Biochemist: The target is an (S)-ureidoglycine aminohydrolase cupin domain-containing protein: MAGAVEERLGIKIERNPSEARLSELGIRSWPTWGCEVSEFPWTYSGTETCYLIRGKVKVTPAGETDSVEFGAGDLVIFPDGMSCTWKVSEAVHKHYRFD

The starting binder is a nanobody: EVQLVESGGGLVQAGGSLRLFCAASGFTISDYNMAWLRQAPGKRREWVAYIMKPGASAIADSVRDRFTISRDNAKNTVSLQMNSLKPEDTAIYFCAATGRSNFYLSDPDGYFEHWGQGTQVTVSS

Numbering sequentially along each chain, where do they meet?

Structural biologist: On target strands rich in aromatic residues. The binder's CDR2 lies over target W42 and F98 and hydrogen-bonds to T43, while CDR3 meets target W33 through E36. Every structure and binding verdict here is computed, not measured.

Biochemist: What does the first trial, I59Y+N102Y, do to the binder?

Structural biologist: Binder I59 grazes target P41, and N102 grazes target W33 and G34. The pair is predicted to diminish binding sharply, so the start remains the current lead. No reliable pose emerges, and such faint original contacts don't explain the loss.

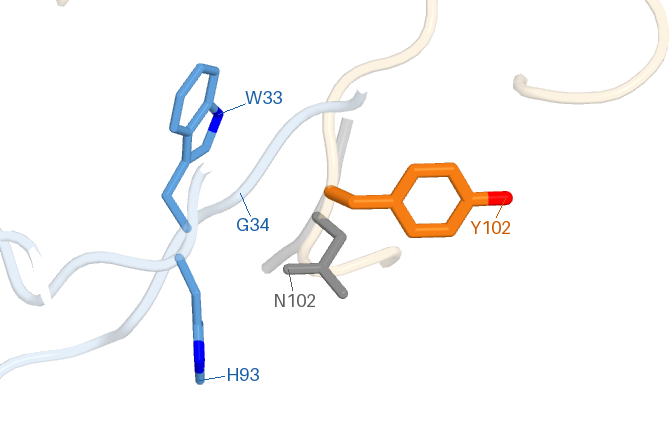
N102Y near target W33, G34 and H93, with the old side chain gray, the new one orange and target residues blue. These views use one predicted model apiece and draw its polar contacts as dashes; the description keeps to bonds found in a majority of the models.

Biochemist: What about A58W+S101F?

Structural biologist: Binder A58 rests on target W42, and S101 shares a backbone hydrogen bond with target G34. This is computed to be unfavorable. The variant cannot be placed confidently; perhaps one or both rings lack room.

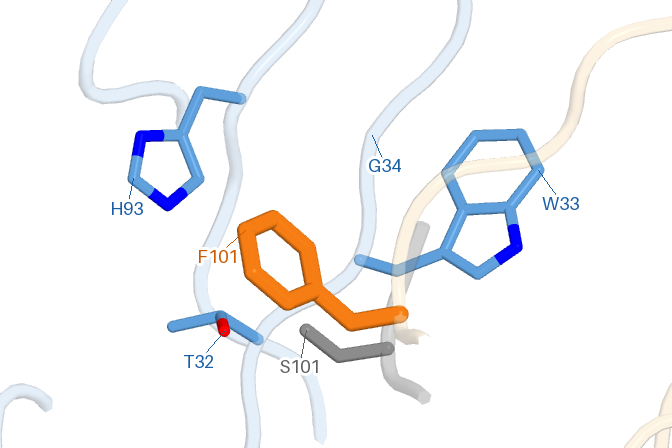
S101F beside target T32, W33, G34 and H93.

Biochemist: And M52Y+L105Y?

Structural biologist: Binder M52 nestles against target W33, W42 and Y96, while L105 brushes target E36. The mutations are expected to hurt badly. There is no trustworthy pose, though a rigid tyrosine might crowd the rings that flexible methionine fits between.

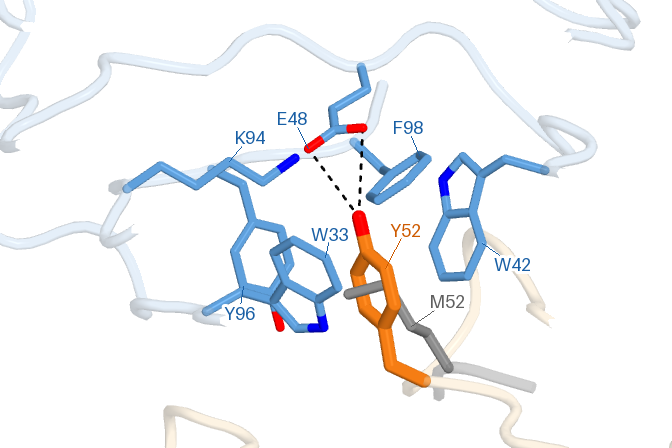
M52Y among target W33, W42, Y96 and F98.

Biochemist: How does A56Q+F103T fare?

Structural biologist: Binder A56 sits against target W42 and F98. F103 contacts target W33 and C35 and pairs its backbone with G34. The variant is predicted to bind far more weakly, and its placement is uncertain. Losing nonpolar surface at 103 or pushing a long polar chain among the rings could be responsible.

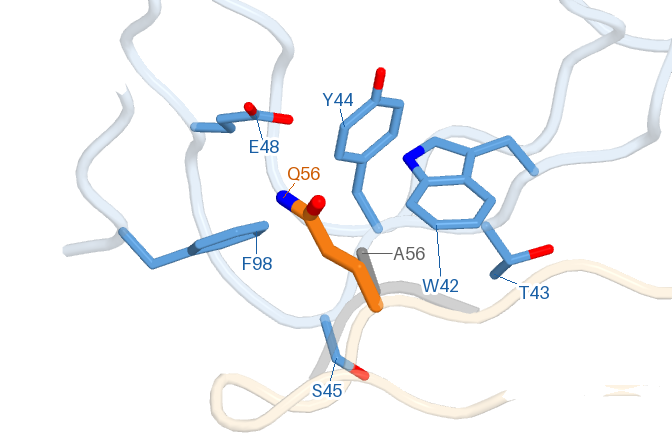
A56Q, overlaid on the earlier design's pose, near target W42, Y44 and F98.

Biochemist: What happens with S101D+F103L?

Structural biologist: Both original residues bond to the backbone of target G34, with F103 also against W33 and C35. The pair is predicted to boost binding and becomes the current lead. Both bonds persist, L103 contacts target W33 and F40, and binder N102 settles against G34. Leucine may fit this aromatic patch better, but its effect can't be separated from the aspartate's.

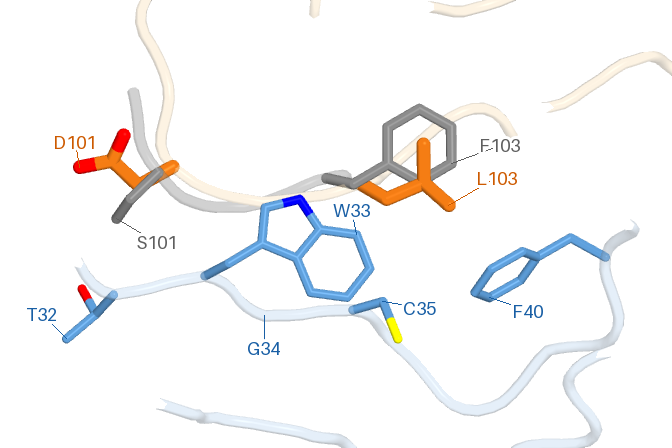
S101D+F103L with target W33, G34, C35 and F40.

Biochemist: From there, D101S+N102Y?

Structural biologist: Binder D101 bonds to target G34, and N102 lies against it. This is expected to hurt. Serine keeps the backbone bond and tyrosine still touches G34, so the contacts offer no explanation.

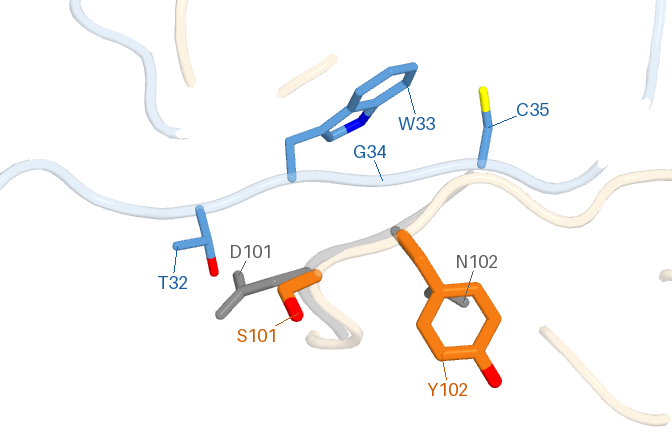
D101S+N102Y along target T32 through C35.

Biochemist: What about I59V+Y104F?

Structural biologist: Binder I59 and Y104 only skim target P41 and E36, respectively. The change is predicted to be damaging. V59 remains peripheral, while F104 presses against E36. Possibly a ring without its hydroxyl is a poorer neighbor for that carboxylate.

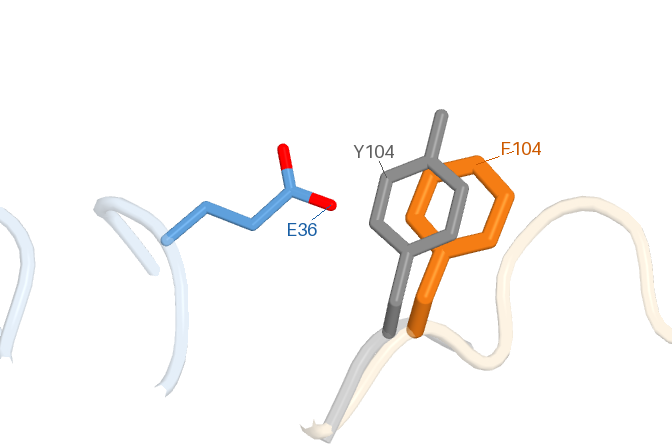
Y104F beside target E36.

Biochemist: And A58D+S106T?

Structural biologist: In the current lead, A58 rests on target P41 and W42, and S106 has no lasting target contact. The pair is computed to be strongly unfavorable, with no dependable pose. Burying a charge against proline and tryptophan is a plausible cost.

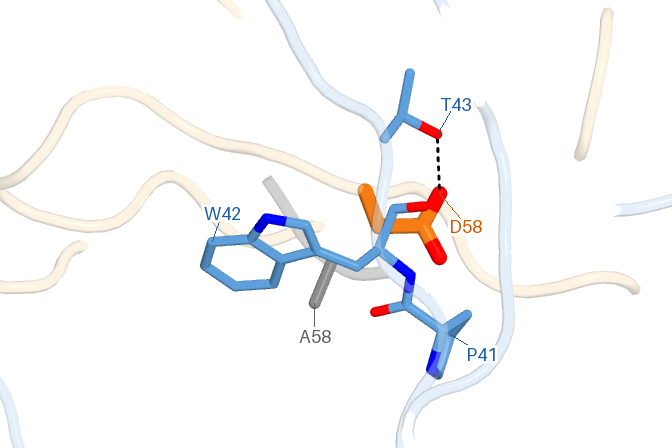
A58D with target P41, W42 and T43.

Biochemist: How does M52S+S57T compare?

Structural biologist: Binder M52 touches target W33, W42 and Y96, and S57 pairs its backbone with target T43. This variant is predicted to bind more tightly and becomes the current lead. T57 keeps the bond, while S52 touches only W42. Binder P54 loses its contact with target Y96, and A56 with target F98. These losses don't explain the gain; threonine's preference for extended backbones, or less crowding at 52, might.

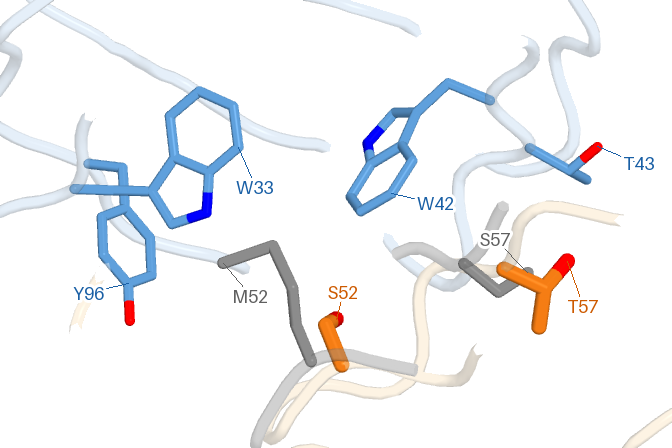
M52S+S57T with target W33, W42, T43 and Y96.

Biochemist: What does P54T+T57S do?

Structural biologist: Binder P54 leans on target F98, and T57 bonds to target T43. The pair is predicted to diminish binding. Both contacts survive, so the cost may lie in a more flexible CDR2.

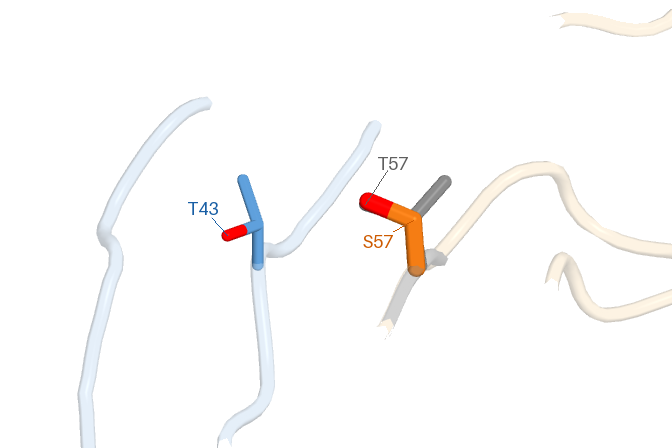
T57S beside target T43.

Biochemist: And S52D+L103V?

Structural biologist: Binder S52 touches target W42. L103 now contacts target W33, F40 and W42 and bonds to G34. These mutations are predicted to be severely damaging, and the binding geometry is unresolved. Valine may be too short to span the rings, or aspartate poorly solvated beside W42.

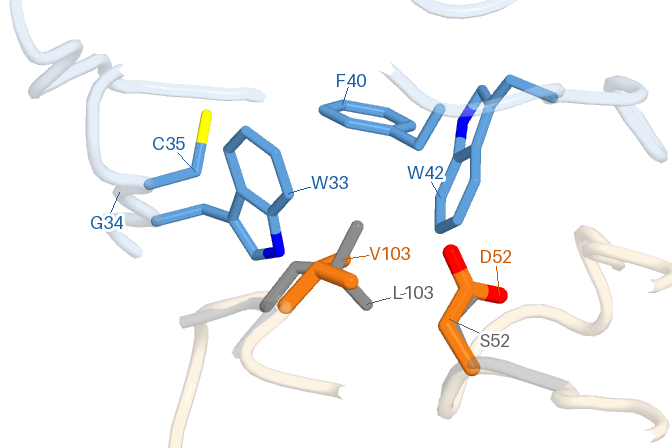
S52D+L103V, overlaid on the earlier design's pose, near target W33, F40 and W42.

Biochemist: What about T57S+I59Y?

Structural biologist: Binder T57 bonds to target T43, and I59 grazes target P41. The variant is predicted to bind much more weakly. Those contacts are unchanged and don't say why. Each mutation also appears in an earlier losing pair, so both are suspect.

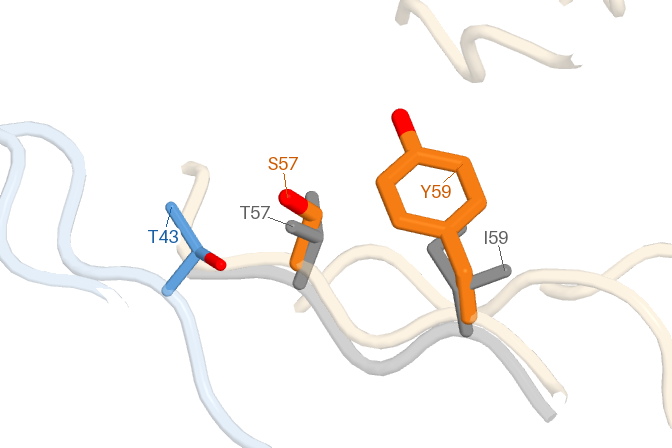
T57S+I59Y with target T43.

Biochemist: How does A56T+T57Y fare?

Structural biologist: Binder A56 touches target W42, and T57 holds the backbone bond to target T43. The combination is predicted to be advantageous and becomes the current lead. T56 reaches target Y44 as well as W42, and Y57 lies against T43 while keeping the bond. Binder S52 loses contact with W42. Broader packing along this strand probably helps, through either mutation or both.

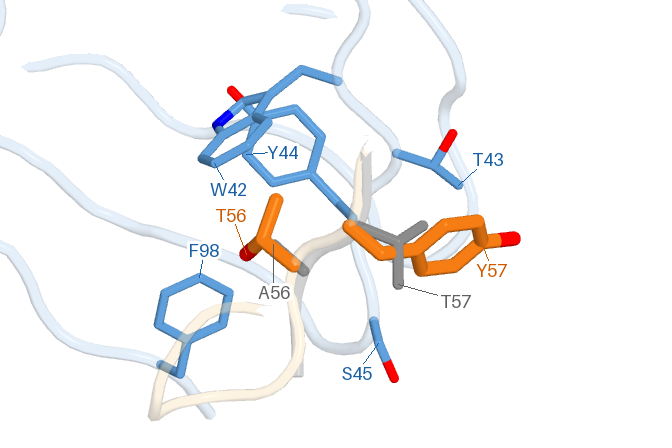
A56T+T57Y with target W42, T43 and Y44.

Biochemist: And T56A+Y57K?

Structural biologist: Binder T56 contacts target W42 and Y44, while Y57 covers and bonds to target T43. This is expected to hurt greatly. A56 touches only W42, K57 keeps only the backbone bond, and binder S52 regains W42. The lost packing at T43 and Y44 is the likely cost.

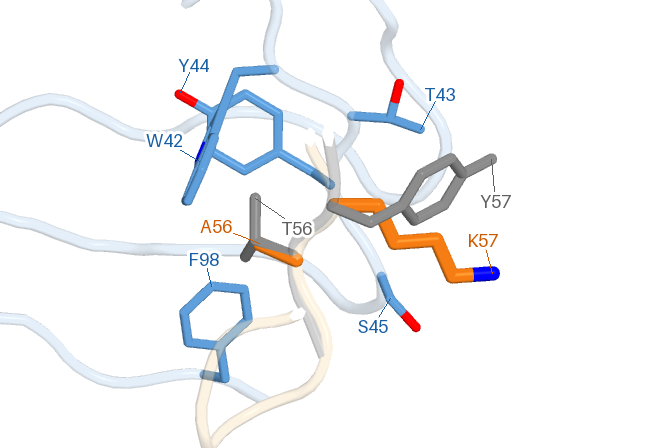
T56A+Y57K with target W42, T43 and Y44.

Biochemist: What about T56A+G99T?

Structural biologist: Binder T56 again starts against target W42 and Y44; G99 has no persistent target contact. The result is computed to be highly unfavorable. A56 touches target W42 and F98 but not Y44, binder S52 regains W42, and T99 forms no lasting contact. That again suggests T56 matters, although replacing glycine could also distort CDR3.

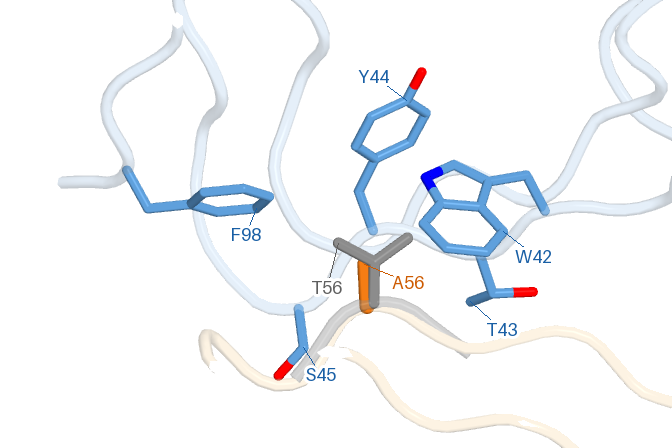
T56A with target W42, Y44 and F98.

Biochemist: And P54L+T56I?

Structural biologist: Binder P54 rests on target F98, and T56 on target W42 and Y44. The pair is predicted to diminish binding steeply, leaving the current lead in place. No convincing pose results. Larger side chains may not fit, or the loop may need proline's rigidity.

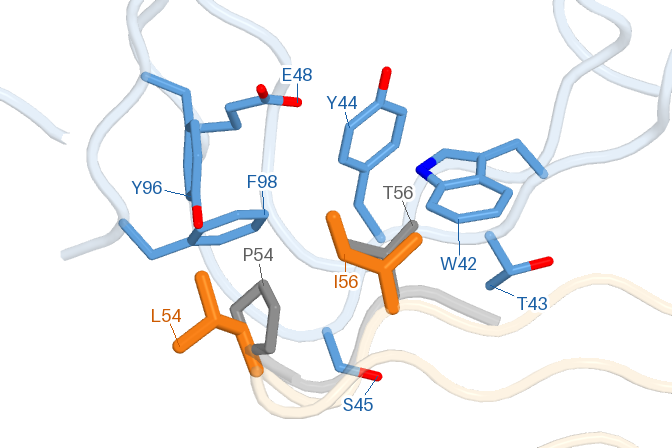
P54L+T56I with target W42, Y44, Y96 and F98.

Biochemist: Which design is best overall?

Structural biologist: The one carrying M52S+A56T+S57Y+S101D+F103L, which has a confidently modelled interface and is predicted to bind far more tightly than the start: EVQLVESGGGLVQAGGSLRLFCAASGFTISDYNMAWLRQAPGKRREWVAYISKPGTYAIADSVRDRFTISRDNAKNTVSLQMNSLKPEDTAIYFCAATGRDNLYLSDPDGYFEHWGQGTQVTVSS

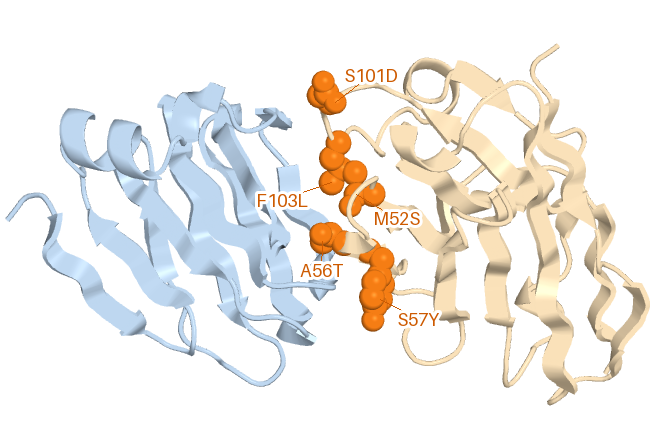
The whole final complex, with the target pale blue, the binder pale orange and side chains that differ from the start as orange spheres.

Biochemist: So what does this target want from a binder?

Structural biologist: The predictions favor backbone hydrogen bonds surrounded by snug packing. In CDR3, binder D101 and L103 bond to target G34, with leucine spanning W33, F40 and W42. In CDR2, binder Y57 bonds to target T43 and lays an aromatic side chain there, while compact T56 reaches target W42 and Y44. Binder P54 on target F98, small A58 on P41 and W42, Y50 on W42 and framework W47 on P41 complete the interface.

Because the mutations come in pairs, preferences at single positions remain inferences. The predictions favor a small, neutral residue at binder position 52 and keeping I59 and N102. They argue against aspartate or large rings at 52 and 58, short branched side chains at 103, serine or lysine at 57, and replacing P54 or T56.